# An antibody Fv against a CDI immunity protein domain

A tyrosine on a strand of the target offered its aromatic ring to the antibody, in a site rich in acidic side chains. The target was a CDI immunity protein domain-containing protein from Bacillales.

Target sequence: MLIDKQPVIQDFFSFLKSDLLDVLECLSNGEPWQDHMMGYELPEHSEENEFKEGIMIFINTSSYNEIIMKSTDFYDCLKEICVEFIGENPEQKDQVNLLIDKIKVVLNL

Starting Fv: VH: QVQLVQSGAEVKKPGASVKVSCKASGYTFLAHQIHWVRQAPGQGLEWMGYIIIYNGNTKYNEKFKGKATMTSDTSASTAYMELSSLRSDDTAVYYCARGIRHIFVFGYWGQGTTVTVSS VL: DIVMTQSPSTLSASVGDRVTITCKASQSISNQLAWYQQKPGKAPKLLISDASKLQSGVPSRFSGSGSGTEFTLTISSLQPDDFATYFCQQYGSETLTFGQGTKLEIK

A model of the two together, with the target as the first chain:
């Protein structure tokens, strides 16, 4: 459950919702993504061996915060935000579900 | 090994423009930002701004808005900075730089490009 | 913009000396301060991030301390390779700024 995660994780997924479709598209293509304040790296994009163990997320606002998430935890948090997004944008349900299915494959889950 | 290799020195007259290139290698270019920093002769360092390679979005130090234009070519793994309407006080060494991970702390620098503006 | 003021502007010292360079921010920047070394004709080299985090490959004689508005770079025993210009840089705001530099010269 996202609410049980560290603040950096809760903030990342909360902020992600405004760019959700773009982020889902990038993830489904195995691509990195960032904006001016936050982003993620897939294992194959990481320069550090320890970061290759999962998905690195970061927020760079008044301070820089990063964490490595297990792909399963990242995917579960992502699905939770997708449910919220679909509730607010029901016409996008099929598109979001299609992208989520592709992302499951990209993350090897 | 992250490397940033810049284009060579330029000598320009006032009113001209110049475009400096920064070719990146050794990392996933799309995943990072490229920053530009200038150093006038015998002076300190000034941050000019950055470009997000993924989407081409930029943020400029207000001092350089309208002077500098930052672009990139992802297929060539190259970032560019163009300086317009050159003046003698634009004479400087221009560096491209990349942060460590995604922090705005520059662990990787190009070798610098000297731009000289003289009449 | 956050103004970074370094002192001294020039420092003369001998091999083996302990030296301290200071950097003062016009506003609190928490620990968001980096230190760079630059030799003539070369790009800056990152030494320290987060005020005190020594970068990989940087000799342990370099150390950083401070938070808020006042920061120090210390070299515990100068080596010939350490004669250079040093810059601090803040990243606690949207506009990044550097100190004016401290030139460390051989006495």
């Amino acid at each position: 459950m996202l609410i049980d995660k560290q603040p950096v994780i809760q903030d990342f997924f909360s902020f992600l919702k405004s760019d959700l479709l773009d982020v889902l598209e990038c993830l489904s293509n195995g691509e990195p993504w960032q904006d001016h304040m936050m982003g993620y790296e897939l294992p194959e994009h990481s320069e550090e061996n320890e970061f290759k163990e999962g998905i690195m997320i970061f927020i760079n606002t008044s301070s820089y915060n990063e964490i490595i998430m297990k792909s399963t935890d990242f995917y579960d948090c992502l699905k939770e935000i997708c449910v919220e997004f679909i509730g607010e944008n029901p016409e996008q349900k099929d598109q979001v579900n299609l992208l989520i299915d592709k992302i499951k494959v990209v993350l090897n889950l | 090994q992250v490397q940033l290799v810049q284009s060579g020195a330029e000598v320009k007259k006032p009113g001209a423009s110049v475009k400096v290139s920064c070719k990146a290698s050794g990392y996933t270019f799309l995943a990072h930002q490229i920053h530009w920093v200038r150093q006038a002769p015998g002076q300190g360092l000034e941050w000019m701004g950055y470009i997000i390679i993924y989407n081409g979005n930029t943020k400029y130090n207000e001092k350089f808005k309208g002077k500098a234009t930052m672009t990139s070519d992802t297929s060539a793994s190259t970032a560019y900075m163009e300086l317009s309407s050159l003046r003698s006080d634009d004479t400087a060494v221009y560096y491209c730089a990349r942060g460590i991970r995604h922090i705005f702390v520059f662990g990787y620098w190009g070798q610098g490009t000297t731009v000289t503006v003289s009449s | 913009d956050i103004v970074m003021t370094q002192s001294p502007s020039t420092l003369s010292a001998s091999v083996g000396d302990r030296v301290t360079i200071t950097c003062k921010a016009s506003q609190s920047i928490s620990n968001q301060l980096a230190w760079y070394q630059q030799k003539p004709g070369k790009a800056p080299k990152l030494l320290i991030s987060d005020a005190s985090k020594l970068q990989s490959g940087v000799p342990s004689r370099f150390s950083g301390s401070g938070s808020g508005t006042e920061f120090t770079l210390t070299i515990s025993s100068l080596q010939p390779d350490d004669f250079a210009t040093y810059f601090c840089q803040q990243y606690g705001s949207e506009t990044l700024t550097f100190g004016q530099g401290t030139k460390l010269e051989i006495k």

All structures and binding effects described here were predicted, and none was measured. Numbering is sequential along each chain. Binder residues carry the prefix VH or VL, and residues without a prefix belong to the target.

In the starting model, CDR-H3 lay against that tyrosine, Y64, and reached E41, E47 and E66, while CDR-H1 and CDR-H2 covered the target loop from P32 to H36. Each candidate was made from the best design so far, called the parent, and compared with it.

## The P32 to H36 loop and the nearby strands

The substitution VH L30->W, in CDR-H1, ranked worse than the parent. The leucine had rested on P32, whereas the tryptophan lay against H45 in a shifted pose. New hydrogen bonds formed to E47, but VH A31 lost its contacts with P32 and Q34, suggesting that the large ring could not fit without displacing its neighbor.

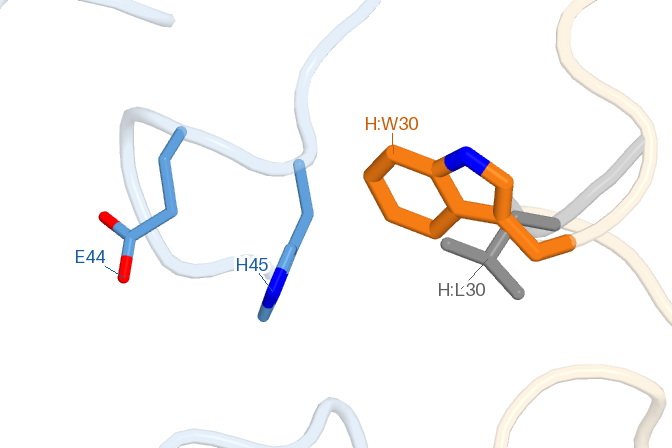
VH L30->W near E44 and H45, with the old binder laid onto the new pose (old side chain gray, new one orange, target residues blue). Only one of the repeated predictions is pictured each time, with dashes for its possible hydrogen bonds; a bond that most other predictions lack is treated as absent in the text.

The next candidate combined VH Y50->L with VH H102->V, and the predicted effect was negative. Leucine lost the tyrosine's hydrogen bond and packing with H36. Valine still touched Y64 but gave up the histidine's contacts with E41, F58 and N60, and the pose moved. Either loss of a polar ring could have been responsible.

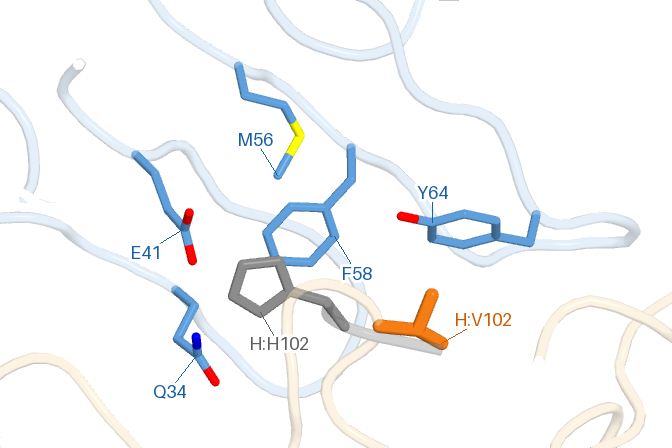
VH H102->V with target residues E41, F58 and Y64.

VH R101->K, in CDR-H3, was computed to be unfavorable. Lysine kept the salt bridge to E66 and added one to E50, but lacked the arginine's packing against F51 and E66. Hydrogen bonds to Q34 and H36 also disappeared elsewhere. Positive charge alone apparently could not replace the broad, flat guanidinium group.

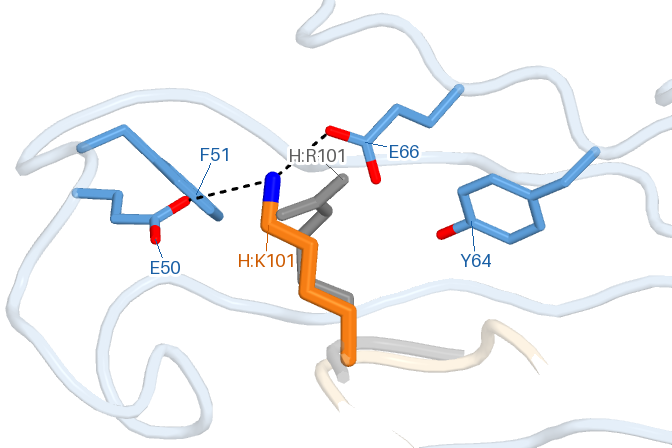
VH R101->K among E50, F51, Y64 and E66.

For VH I103->T, the predicted effect was positive, and this candidate became the parent. Threonine lay against Y64 as isoleucine had, and VH R101 now reached that ring too, although VH Y50 lost its hydrogen bond to H36. The smaller, more polar side chain may have left the arginine room to settle.

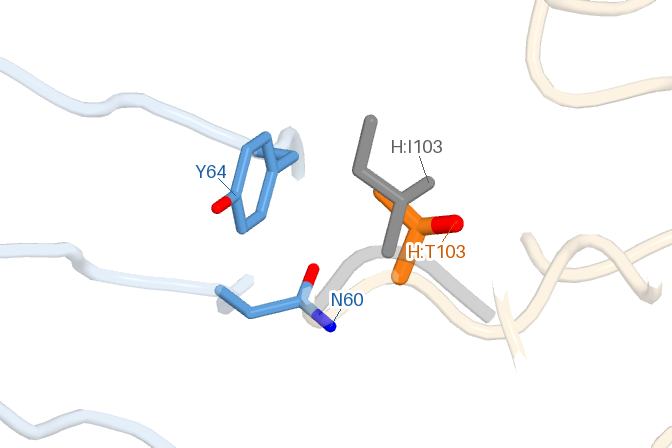
VH I103->T beside N60 and Y64.

VH L30->K was expected to enhance affinity and was carried forward. Lysine preserved the contact with P32 and added a salt bridge to E31. Nearby, VH Y50 regained H36 and VH Y54 formed a hydrogen bond to W33. A slender chain with a charged tip probably suited this acidic edge better than either leucine or tryptophan.

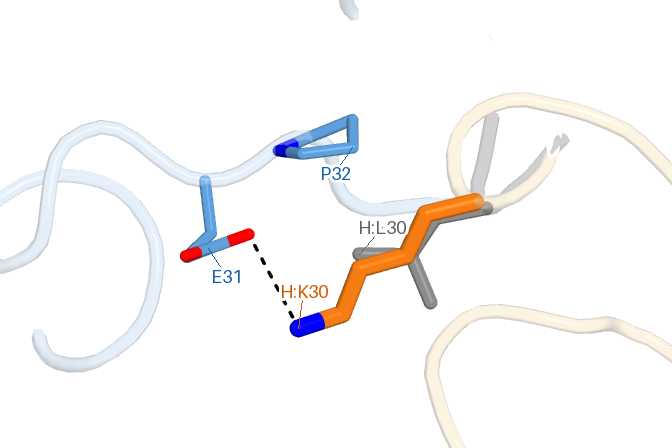
VH L30->K beside E31 and P32.

Together, VH I52->L and VH R101->G ranked far worse. The isoleucine had fitted against Q34, D35 and H36, but leucine only grazed P32 and Q34. Glycine gave up the arginine's salt bridges to E47 and E66 and its contact with Y64. The Fv took a different pose, and the cost could not be divided between the substitutions.

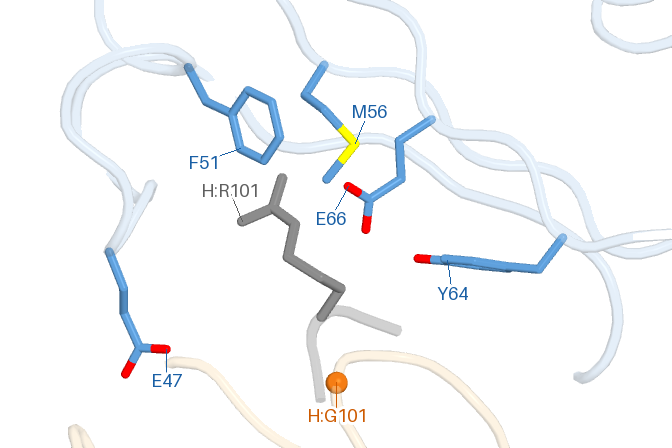
VH R101->G with E47, Y64 and E66.

## The CDR-L1 and CDR-H1 flanks

In CDR-L1, VL Q32->E was expected to reduce affinity. Glutamine had made a hydrogen bond to the backbone of S62, whereas glutamate rested against S63, and VH R101 came away from Y64. Adding a negative charge near an already acidic target was a plausible source of the penalty.

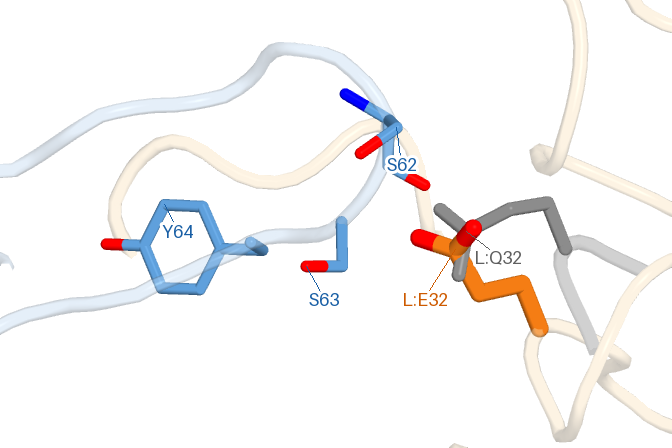
VL Q32->E near S62, S63 and Y64.

The candidate carrying VH A31->P ranked worse. Like alanine, proline touched P32 and made a backbone hydrogen bond to Q34, so the contacts did not explain the result.

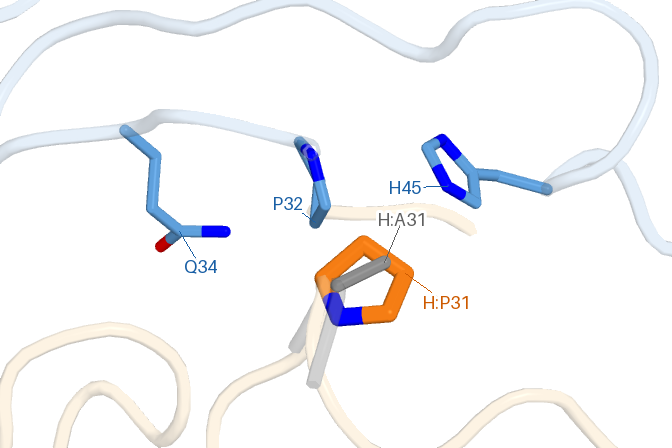
VH A31->P with P32, Q34 and H45.

Pairing VH T28->V with VH I52->P was computed to be strongly unfavorable. Valine met H45 as threonine had, but proline lost the isoleucine's hold on Q34, D35 and H36. Neighboring hydrogen bonds to Q34 and H36 went too. The proline seemed the likelier cause, although neither substitution was tested alone.

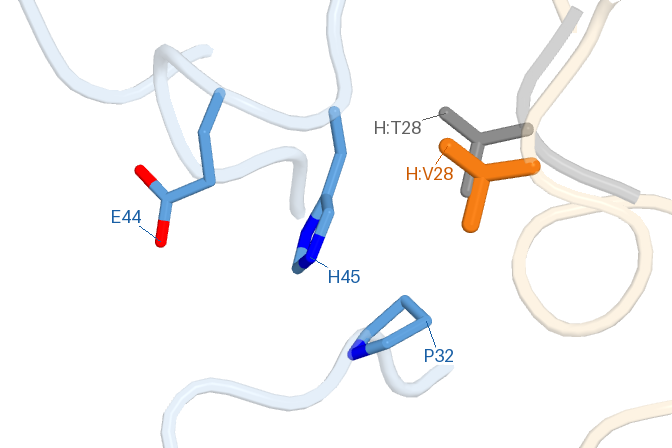
VH T28->V near P32, E44 and H45.

## CDR-H3 against the strands

VH H102->R had a large negative predicted effect. Histidine had nestled against E41, F58 and Y64, hydrogen bonding to E41 through its side chain and to N60 through its backbone. With arginine, the complex could not be modelled reliably. Despite a charge complementary to E41, the longer side chain probably fitted poorly where a compact ring had sat.

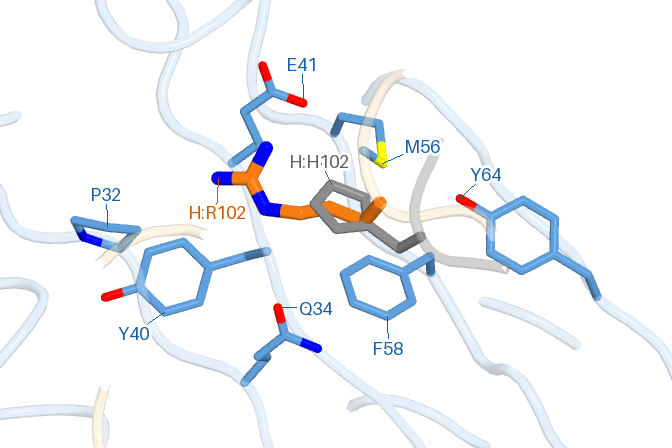
VH H102->R with E41, M56, F58 and Y64.

At the adjacent position, VH T103->H ranked far worse. The threonine had lain on Y64, and no dependable pose emerged for the histidine variant. Since threonine had also outranked isoleucine, space at this position appeared to be limited.

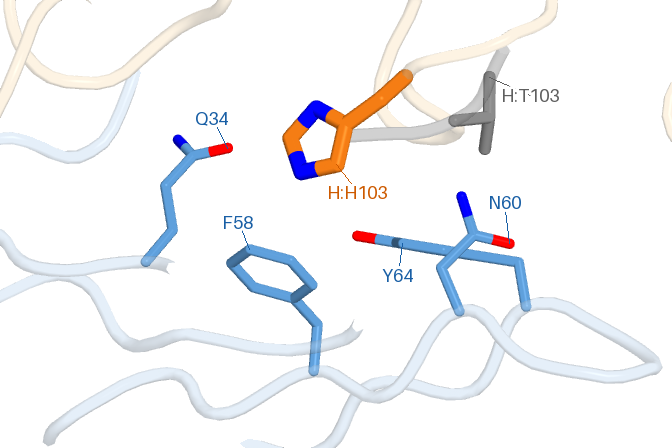
VH T103->H near F58, N60 and Y64, with the variant laid onto the parent's pose.

## Polar contacts around Q34, H36 and S62

VH Q33->Y was expected to reduce affinity sharply. Glutamine had hydrogen bonded to Q34, whereas tyrosine leaned on that residue and bonded to the backbone of D35 and H36. Meanwhile, VH Y50 lost H36 and VH I52 lost Q34. The ring seemed to gain its contacts at the expense of CDR-H2.

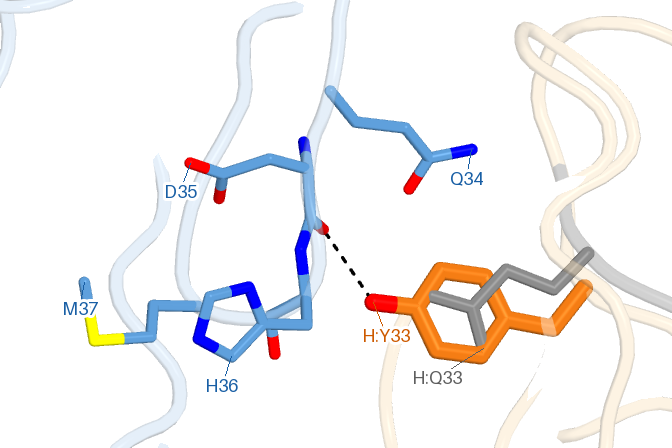
VH Q33->Y alongside Q34, D35, H36 and M37.

With VL Q32->S, the predicted effect was neutral, and the parent was retained. Serine only brushed S62, without the glutamine's hydrogen bond. That bond therefore looked dispensable, which supported charge as the explanation for the earlier glutamate result.

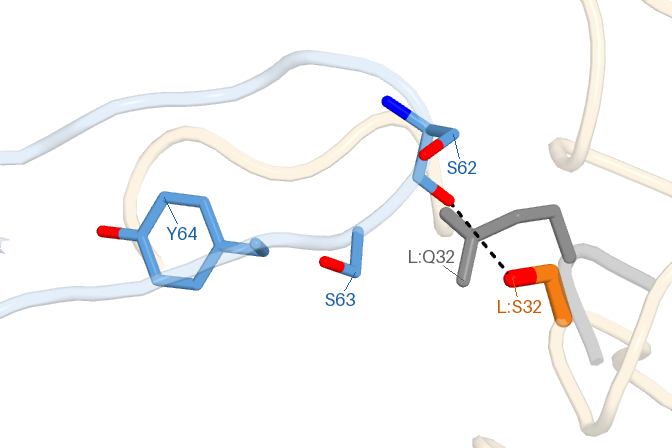
VL Q32->S near S62, S63 and Y64.

VH F104->D ranked about level with the parent and was not adopted. Phenylalanine had made only glancing contact with H36 and N60, and aspartate merely skimmed N60. Hydrogen bonds from VH A31 and VH Q33 to Q34 and from VH Y50 to H36 were lost, so the contacts did not readily account for the unchanged rank.

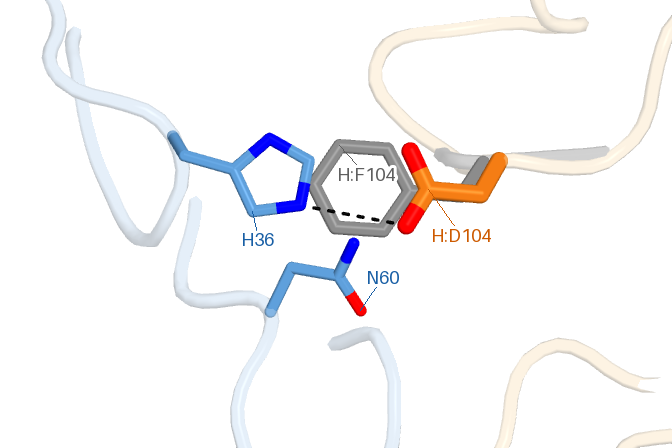
VH F104->D with H36 and N60.

## Heavy-chain loops across the acidic and aromatic patches

The substitution VH R101->Y was computed to be unfavorable. Tyrosine settled against E48 and F51, in place of the arginine's salt bridges to E47 and E66 and its packing on Y64. Lysine had supplied charge and tyrosine a flat surface, but this position seemed to call for both.

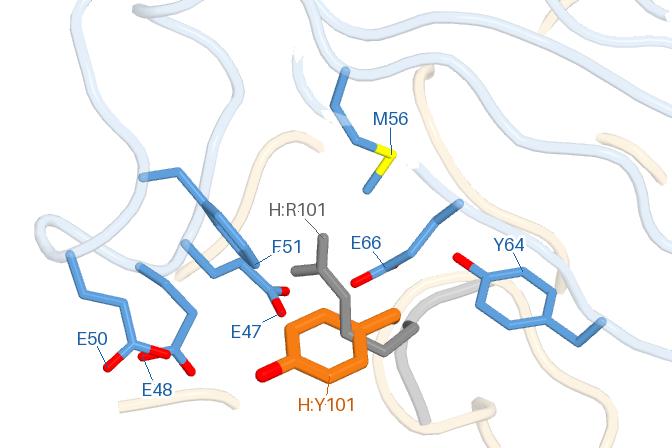
VH R101->Y among E47, E48, F51, Y64 and E66.

A candidate joining VH Y54->V and VH F104->R ranked better and became the parent. Valine gave up the tyrosine's packing on C26 and W33 and its hydrogen bond to W33, leaving only faint contact. Arginine formed a hydrogen bond to the backbone of H36, a residue the phenylalanine had scarcely reached, and VH N55 gained one to the backbone of Q34. These bonds and the added positive charge may have outweighed the losses, but neither substitution could be credited alone.

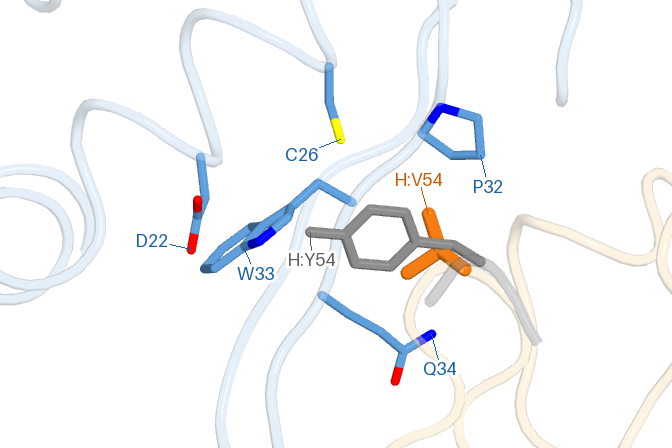
VH Y54->V near C26, P32, W33 and Q34.

For VH K30->Y combined with VH H102->E, the predicted effect was strongly negative, and no trustworthy pose was obtained. The pair removed both the lysine that bridged to E31 and the histidine that bonded to E41. Repulsion between the new glutamate and E41 may have contributed, though its share was unknown.

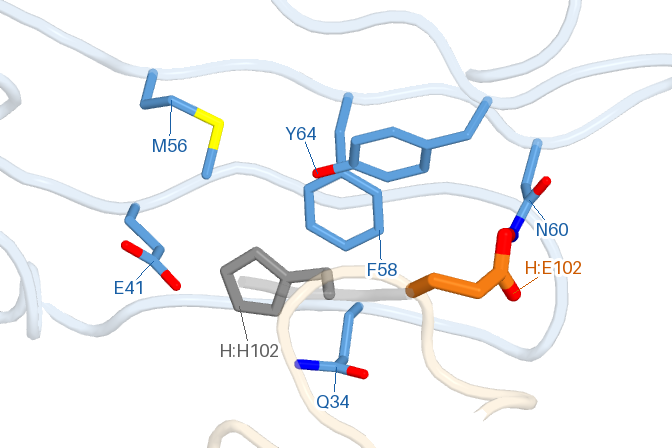
VH H102->E with E41, F58, N60 and Y64.

## The interface as a whole

The best design carried VH L30->K, VH Y54->V, VH I103->T and VH F104->R. It ranked far better than the starting Fv, and its interface was predicted with confidence.

Best design: VH: QVQLVQSGAEVKKPGASVKVSCKASGYTFKAHQIHWVRQAPGQGLEWMGYIIIVNGNTKYNEKFKGKATMTSDTSASTAYMELSSLRSDDTAVYYCARGIRHTRVFGYWGQGTTVTVSS VL: DIVMTQSPSTLSASVGDRVTITCKASQSISNQLAWYQQKPGKAPKLLISDASKLQSGVPSRFSGSGSGTEFTLTISSLQPDDFATYFCQQYGSETLTFGQGTKLEIK

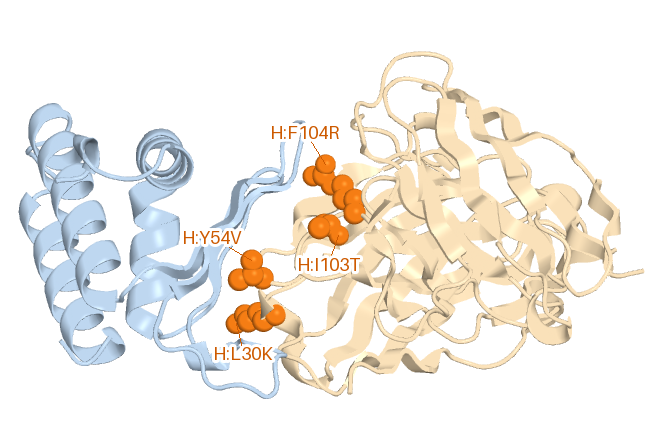
The whole final complex, with the target pale blue, the binder pale orange and the side chains that differ from the start as orange spheres.

Against the target's strands, the predictions favored arginine at VH 101 to pair with E66 and lie on Y64, histidine at VH 102 to fit among E41, F58 and Y64, and a small threonine at VH 103. Along the E31 to H36 loop, they favored lysine at VH 30, alanine at VH 31 and glutamine at VH 33. Support for VH Y50, VH I52, VH V54 and VH R104 came only from paired substitutions and was less certain.

The predictions argued against bulky side chains at VH 30, VH 33 and VH 103, proline at VH 31 and probably VH 52, and glutamate at VL 32, where serine was tolerated. Added positive charge appeared to suit this acidic target where there was room for it, but not in place of the histidine at VH 102.